The target is an RNase H-like domain-containing reverse transcriptase protein from the mussel Mytilus, and the sequence used here may be just one domain of it. Its binding site is a largely helical surface bordered by loops, with hydrophobic side chains mixed among charged and polar ones.

Target sequence: MRVIIPGRSFISYLLNIAHSVKELHHHVTLNSSCKNDLLLWHKFLDQWNGISFFIDDNIVNASDFDLYTDAASTVGFGGYFKNRWFQALWPVEMKLDTELSLSMAYMELYPIVIAAIIWGNEWSGNRILFHCDNMATVLIIKKGRSKSLEIMRLMRRLTWCSAKYNVIIYATHVAGKCNTIADALSRLQMDRSRQLCPTASVEPCHCPPHSEILWN

The starting design is a 64-residue minibinder that lays two helices across this site: PSFREQFMQAYRMARATVKEALRLVYEFERTGDPALDIAIGALIDEGLRLAYRMEAVYDEAERQ

Backbone model:
């Protein structure tokens, strides 16, 4: 039995919420701030919905499936899995939230979470190898840890998909020059992406909105 | 019991404990009964203890 390494993102956040509620209650008779954090605590546990952080033994001799994603910092993001793909401009909410100090690691992790939401059900019972040209992102996925609260929020979403769909997710580094399809998608270069992968589906997969990425 | 079973037991207890604390919050808002505030505090303490239990099980399983 193995833990899902990104699952530490849930444990850390759970403890932060629980400590906030305790601190707010300890110093002051019940107030609206304490109630609001208690509501958050309940919502988090309820959305967790009993998904464990342990891989089922029935992921046995699954073949590695390959996911390719990329992020273009001033344009958007894209992903490619077999013959299916997605691409989008960065959400307006991310542009308005410029104080978040959006690192390349955050931007590279974002399409990985998008892919897990779109295709996670299809990955069930398999191992998914994420090809990423940002070594910081690879290490974050391998360790399940980051000092960035926003990266850990993305990691919680990824963990939830991994647990819900019973998928082993891991990352490996790919040289950027070898990630050409995903690079073209992240830059919305459709002519280039079609030339690089003529068998890709005619229609893209629909990207979920930013609110579904950040629900906790 | 397996690490998974230990973890899920603590999770279920934590979920139930926090849900009960929230229920008492709504009751406290209606009645102002200070005994409910004491009970809410005890449930918050138990919820925190269960969160630490979940961390301990996760950490031990990760070390294996």
């Amino acid at each position: 039995m193995r833990v899902i390494i990104p699952g530490r993102s849930f444990i850390s956040y759970l403890l932060n919420i629980a400590h906030s509620v305790k601190e707010l209650h300890h110093h002051v008779t019940l107030n609206s701030s304490c109630k609001n954090d208690l509501l958050l605590w309940h919502k988090f546990l309820d959305q967790w919905n009993g998904i464990s952080f342990f891989i089922d033994d029935n992921i046995v001799n699954a073949s590695d499936f390959d996911l390719y994603t990329d992020a273009a910092s001033t344009v958007g993001f894209g992903g490619y899995f077999k013959n299916r793909w997605f691409q989008a401009l960065w959400p307006v909410e991310m542009k308005l939230d410029t104080e978040l100090s959006l690192s390349m690691a955050y931007m590279e992790l974002y399409p990985i979470v998008i892919a897990a939401i779109i295709w996670g059900n299809e990955w069930s019972g398999n191992r998914i190898l994420f090809h990423c040209d940002n070594m910081a992102t690879v290490l974050i996925i391998k360790k399940g840890r980051s000092k960035s609260l926003e990266i850990m929020r993305l990691m919680r979403r990824l963990t939830w998909c991994s647990a819900k769909y019973n998928v082993i997710i891991y990352a490996t580094h790919v040289a950027g020059k070898c990630n050409t399809i995903a690079d073209a998608l992240s830059r919305l270069q459709m002519d280039r992406s079609r030339q690089l992968c003529p068998t890709a589906s005619v229609e893209p997969c629909h990207c979920p909105p930013h609110s579904e990425i950040l629900w906790n | 019991p397996s690490f998974r079973e230990q973890f899920m037991q603590a999770y279920r207890m934590a979920r139930a404990t926090v849900k009960e604390a929230l229920r008492l919050v709504y009751e406290f808002e209606r009645t102002g009964d200070p005994a409910l505030d004491i009970a809410i505090g005890a449930l918050i303490d138990e919820g925190l203890r269960l969160a630490y239990r979940m961390e301990a099980v996760y950490d031990e399983a990760e070390r294996q």

All structures and binding outcomes here are computational predictions, not assay results. Each variant adds mutations to the working design, meaning the best binder so far.

Problem: Would R15W, G47F and A51Y together disrupt binding to the target?

Solution: Yes, predicted binding falls sharply. In the starting binder, R15 on the first helix forms a salt bridge with target D46, while G47 and A51 on the second sit near target W41 and L14. Three aromatic rings may be more than the interface can accommodate, but the variant cannot be placed reliably, so there are no new contacts to confirm that.

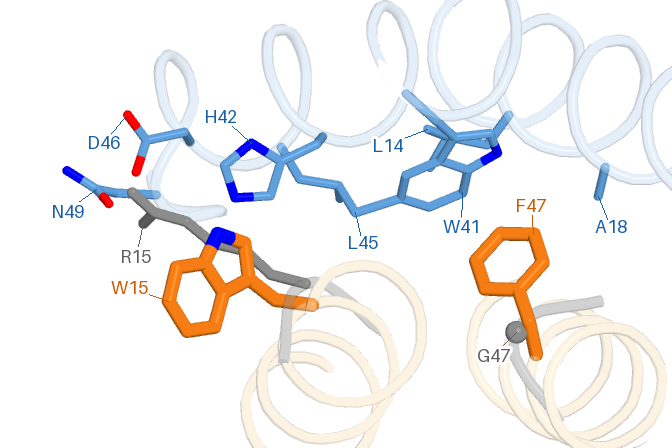
Binder mutations R15W and G47F near target W41, L45 and D46, with old side chains in gray, new ones in orange and target residues in blue. These views use one predicted model apiece and draw its polar contacts as dashes; only those that persist from model to model count as bonds in the text.

Problem: Where does E55M belong: stronger binder, weaker binder or no change?

Solution: Stronger binder, by prediction. On the binder's second helix, E55 holds a charged group beside the target's hydrophobic I11 and L15. Methionine keeps those contacts and also reaches target R8 and S12, while binder A51 picks up target L15. A flexible, nonpolar side chain probably covers this patch better. E55M joins the working design.

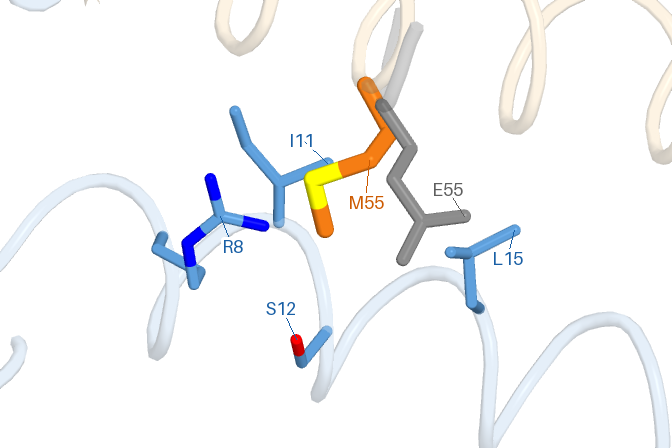
Binder mutation E55M with target R8, I11, S12 and L15.

Problem: Would F28M, G41L and Y58M tighten or loosen the grip on the target?

Solution: Loosen it considerably, in the model. Binder M28 still meets target L30, and binder L41 now rests against target H25. The conspicuous loss is at binder Y58, which hydrogen bonds to the backbone of target I4, I5 and R8. Methionine gives up those bonds along with contact to target G7 and F53, making it the likeliest culprit, though it is not tested alone.

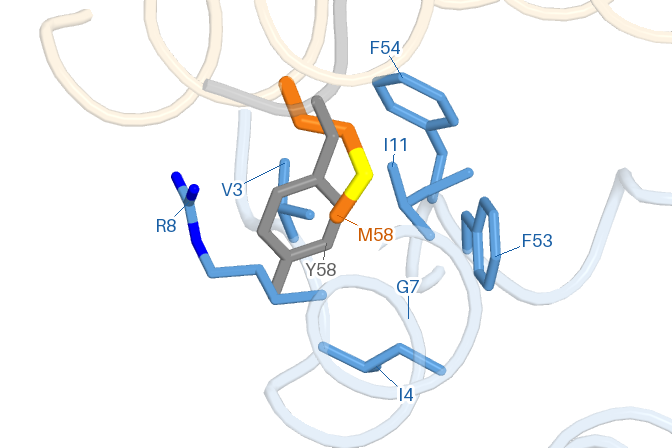
Binder mutation Y58M among target V3, I4, G7, R8, I11 and F53.

Problem: Is F3I worth making in the binder?

Solution: Probably not, since binding is predicted to fall. Near the start of the binder's first helix, F3 lies against target F54. Isoleucine finds no lasting partner, which suggests that hydrophobicity is not enough without the reach or flat face of the ring.

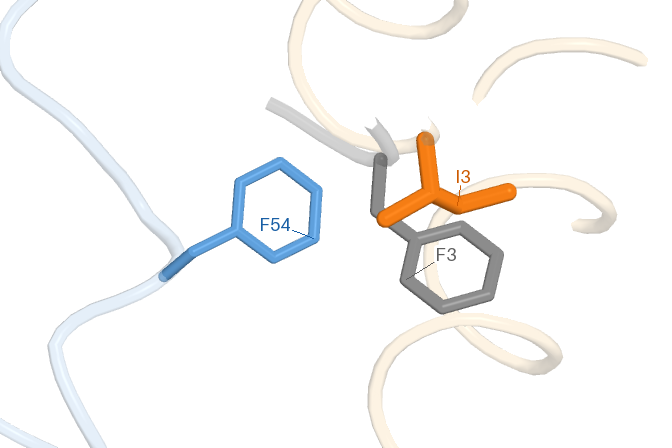
Binder mutation F3I beside target F54.

Problem: Relative to the working design, is the variant with R4F, V25L and I44L a tighter or a looser binder?

Solution: Much looser, as computed. Both new leucines keep the partners of the residues they replace. Binder R4, however, hydrogen bonds to target S52 and the backbone of target F54, whereas phenylalanine offers only nonpolar contact with target I51 and F54. Losing the polar attachment to this loop may explain the drop.

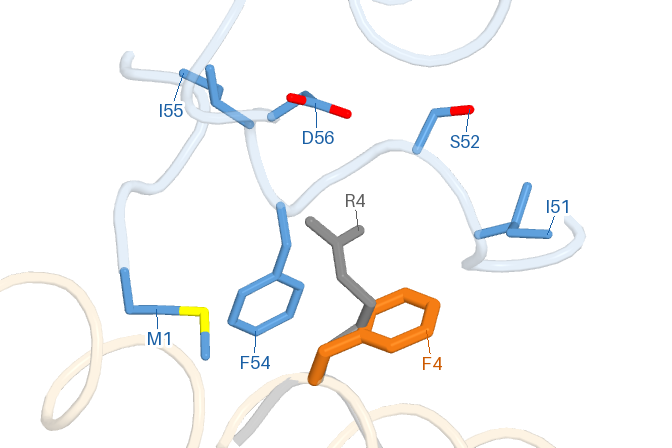
Binder mutation R4F near target M1, I51, S52, F54 and D56.

Problem: Would combining A51Q, Y52E and M55E disrupt binding?

Solution: Yes, a large loss is predicted. Binder Q51 leaves target L14 and L15 for W41, and binder E52 only grazes target L15 and H19, without tyrosine's hydrogen bond. Binder E55 does form a salt bridge with target R8, but lets go of target S12 and L15. Together, these polar residues seem a poor cover for the target's leucines.

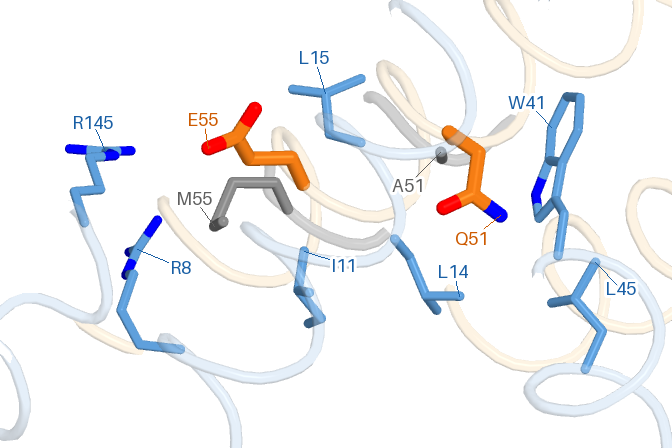
Binder mutations M55E and A51Q with target R8, I11, L14, L15 and W41.

Problem: Do R4F, D37S and A51F make a stronger binder, a weaker binder or no difference?

Solution: A far weaker binder is predicted. The mutations remove binder R4, which hydrogen bonds to target S52 and F54, and binder D37, which bonds to target H25. They also put a ring where binder A51 meets target L14 and L15. With no dependable bound structure for the variant, the cause stays open.

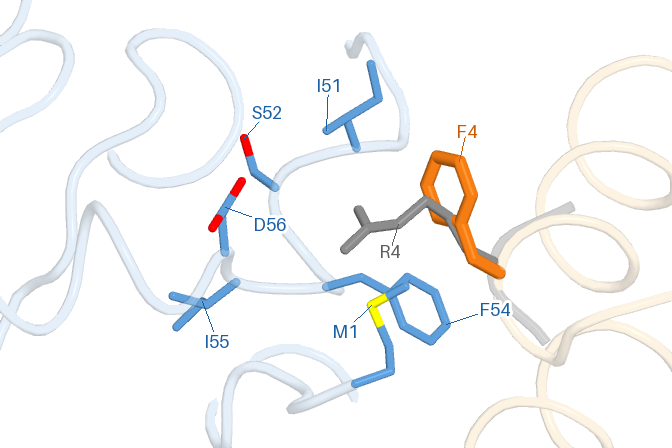
Binder mutation R4F alongside target I51, S52, F54 and D56.

Problem: Would I44V, A51I and E62P tighten or loosen the binder's hold?

Solution: The modelled hold loosens greatly. The shorter binder V44 no longer reaches target H25, and binder P62 loses glutamate's contact with target V3. Proline may also distort the end of the second helix. Binder I51 keeps target L14 and L15 and adds W41, but an extra contact need not mean a comfortable fit.

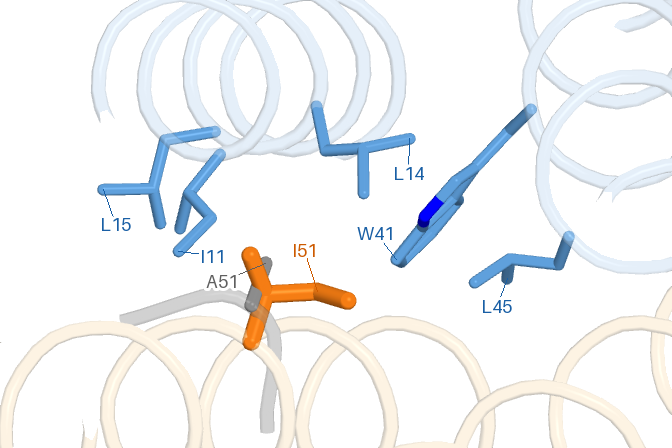
Binder mutation A51I surrounded by target I11, L14, L15, W41 and L45.

Problem: What about G47I, L48R and A51W: are they worth making?

Solution: Probably not, as binding is expected to drop steeply. Binder I47 and W51 both touch target W41, and the new tryptophan trades target L15 for L45. Meanwhile, replacing binder L48 with arginine abandons target A18 and H19, leaving only the like-charged K22. Crowding and charge repulsion could both contribute.

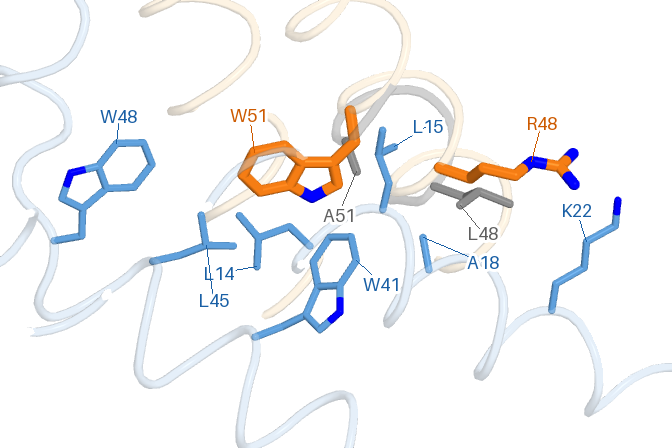
Binder mutations L48R and A51W with target L14, L15, A18, K22 and W41.

Problem: Compared with the working design, does the variant carrying F28M, M55R and Y58W bind more tightly or more loosely?

Solution: Far more loosely, the prediction says. Binder M28 retains target L30, but binder R55 loses methionine's contacts with target R8 and S12. Binder W58 covers much the same surface as tyrosine without its hydrogen bonds to the target backbone. As with Y58M, this hints that those bonds matter, although the new positive charge near target R8 may also hurt.

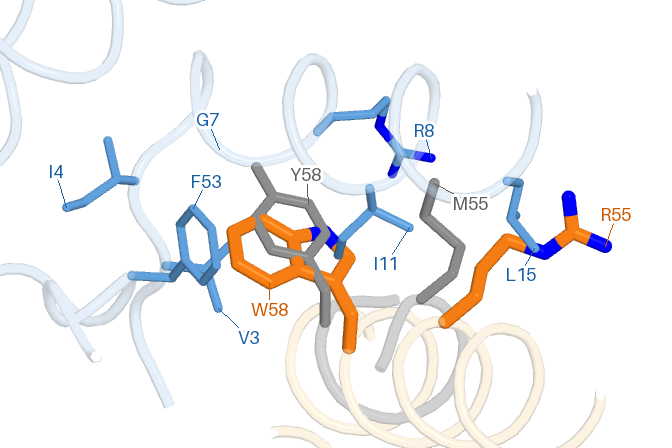
Binder mutations Y58W and M55R near target I4, G7, R8, I11, L15 and F53.

Problem: Would F7M disrupt binding to the target?

Solution: Yes, predicted binding weakens. From the first helix, binder F7 nestles among target I11, W48, S52, F53 and F54. Methionine loses target W48 and S52, and the salt bridge from binder R15 to target D46 also disappears. A broad ring apparently fills this aromatic pocket better than a slender chain.

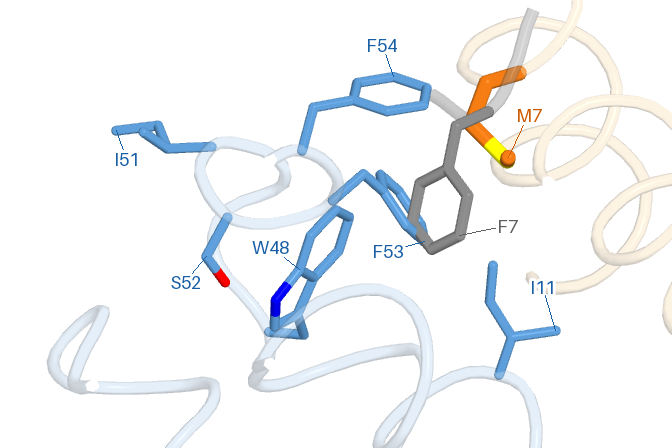
Binder mutation F7M amid target I11, W48, S52, F53 and F54.

Problem: Which bin takes Y26N, I38A and M55E: stronger, weaker or unchanged?

Solution: Weaker, by prediction. Binder N26 replaces tyrosine's packing against target K35 with a hydrogen bond, and binder position 38 has no persistent target contact before or after. Returning binder M55 to glutamate gives up target R8 and S12. That reverses the earlier favorable mutation and plausibly accounts for some of the loss.

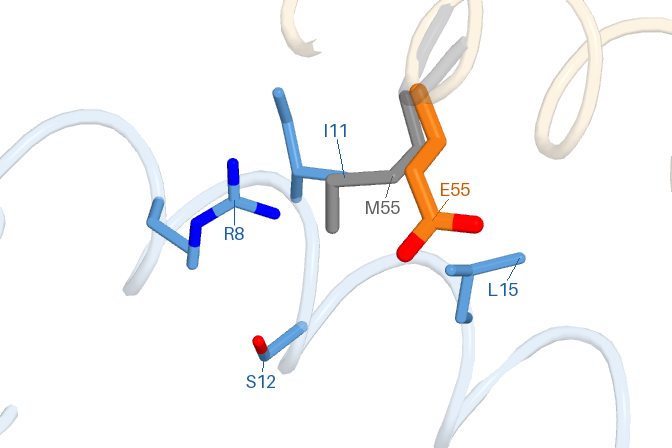
Binder mutation M55E facing target R8, I11, S12 and L15.

Problem: Would D45N, Y52L and V57I tighten or loosen the grip?

Solution: Loosen it, in the model. The salt bridge between binder D45 and target K22 becomes a hydrogen bond from neutral asparagine. Binder L52 keeps target L15 but loses tyrosine's packing and hydrogen bond with target H19. Binder position 57 hardly engages the target in either form, so the diminished polar contacts are the more likely explanation.

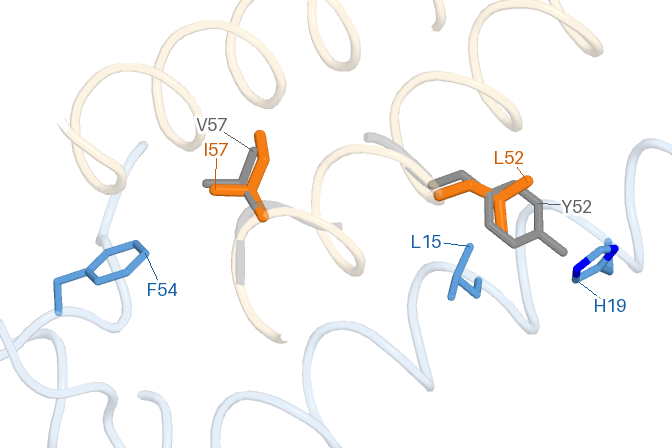
Binder mutations Y52L and V57I with target L15, H19 and F54.

Problem: Are M8V, R15Y and A21I worth adding to the binder?

Solution: Probably, yes, because a gain in binding is predicted. Binder Y15 exchanges arginine's salt bridge with target D46 for a hydrogen bond, keeps target L45 and adds H42. Binder I21 brings a larger hydrophobic side chain to target L38, while binder V8 largely withdraws from target G50 and S52.

Better packing along the middle of the first helix may outweigh the contacts lost, but no single mutation can take the credit. All three join E55M in the working design.

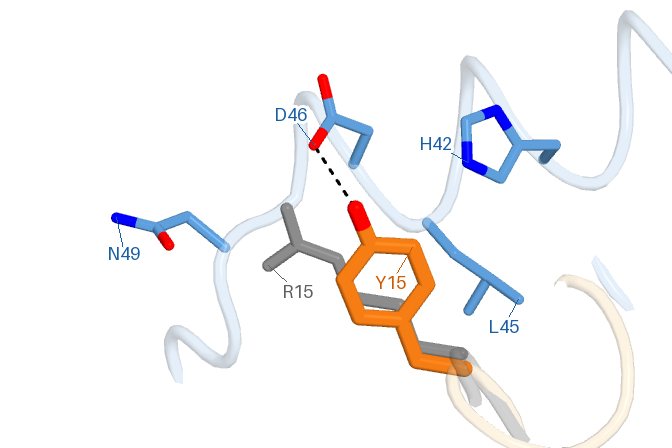
Binder mutation R15Y beside target H42, L45, D46 and N49.

Problem: Against this updated working design, is the variant with R4I, M55L and Q64F tighter or looser?

Solution: Much looser, as modelled. Binder I4 loses arginine's hydrogen bonds to target S52 and F54 and its salt bridge with target D56. Binder L55 keeps methionine's partners except target S12, and F64 at the binder's tip finds no stable contact. Once again, suspicion falls mainly on removing binder R4.

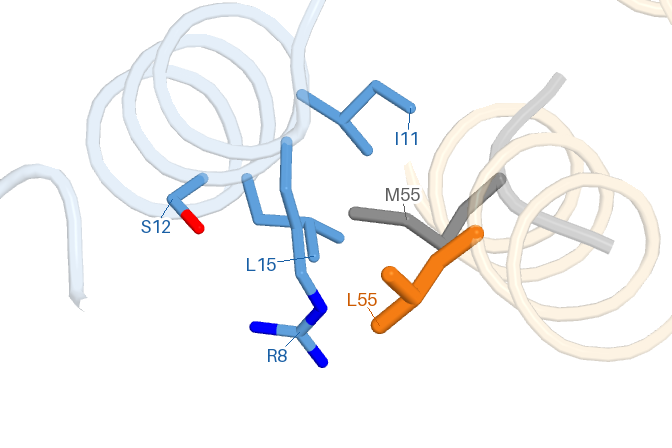
Binder mutation M55L next to target R8, I11, S12 and L15.

Problem: Would R4E, F7Y and Y11Q disrupt binding?

Solution: Yes, computed binding suffers badly. Binder E4 disengages, perhaps repelled by target D56, and binder Y7 retains only target I11 and F53. Binder Y11 hydrogen bonds to the backbone of target L45, N49 and G50, but glutamine keeps only the bond to L45. With several neighboring attachments eroded at once, their effects cannot be separated.

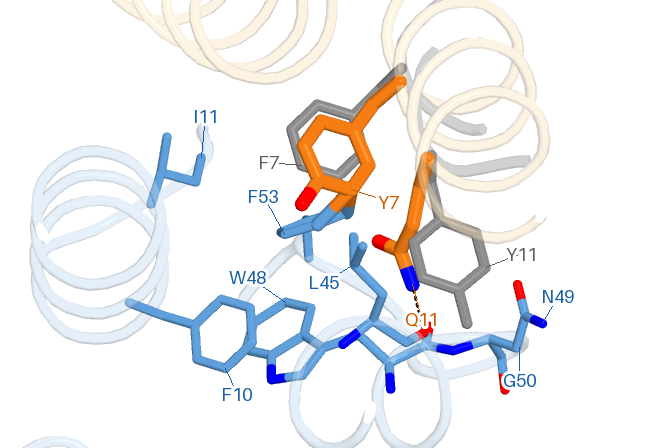
Binder mutations F7Y and Y11Q with target I11, L45, W48, N49, G50 and F53.

Problem: How should F3R, I21V and E29A be sorted: stronger binder, weaker binder or no change?

Solution: A much weaker binder is expected. In the working design, F3 rests on target M1 and F54, binder I21 meets target L38, and binder E29 forms a salt bridge with target K35. The variant removes the ring, trims the hydrophobic side chain and deletes the negative charge. Any of these could matter, but its placement is too uncertain to tell.

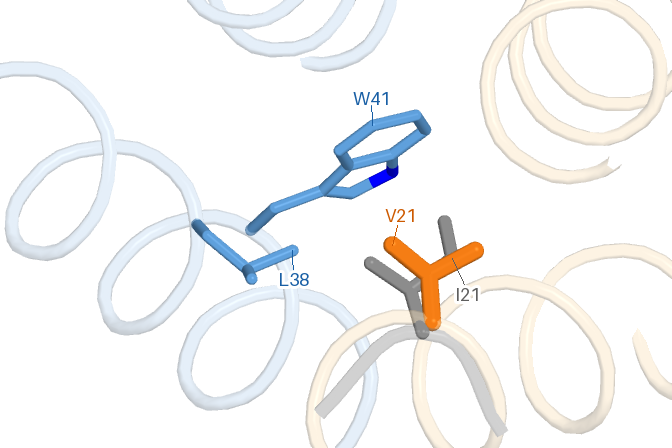
Binder mutation I21V near target L38 and W41, with the variant overlaid on the working design's pose.

The best design overall carries M8V, R15Y, A21I and E55M. It is predicted to bind far better than the starting design, with a confidently modelled interface.

Final sequence: PSFREQFVQAYRMAYATVKEILRLVYEFERTGDPALDIAIGALIDEGLRLAYRMMAVYDEAERQ

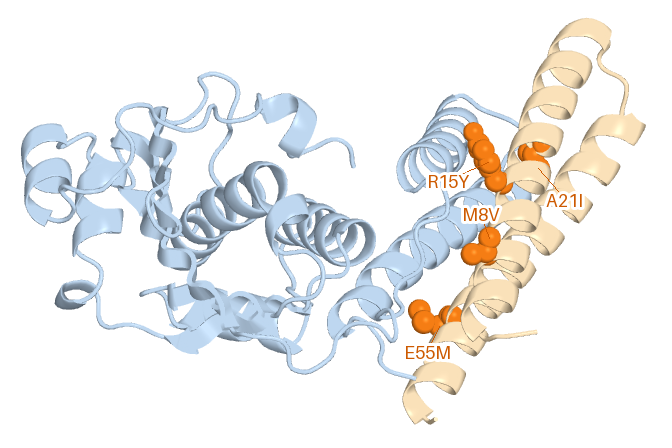
The whole final complex, with the target in pale blue, the binder in pale orange and the side chains of M8V, R15Y, A21I and E55M as orange spheres.

So what does this target want? On the binder's first helix, the predictions favor phenylalanine at positions 3 and 7 against the aromatic patch around target F54, each supported by a single-mutation variant. Combined mutations point, less directly, to binder R4 and Y11 for hydrogen bonding to the adjoining loop, and to binder Y15 and I21 for covering the helix that carries target L38, H42 and L45.

On the second helix, the clearest predicted preference is methionine over glutamate at binder position 55, facing target I11 and L15. The favored design also keeps binder I44 and L48 for hydrophobic packing, binder D45 opposite target K22, binder Y52 against target H19, and binder Y58 bonded to the target backbone.

The predictions argue against putting charge on the hydrophobic patches or trading hydrogen-bonding side chains for bulk alone. They also lean toward keeping binder A51 small: every variant that enlarges it fares far worse, though each carries other mutations too.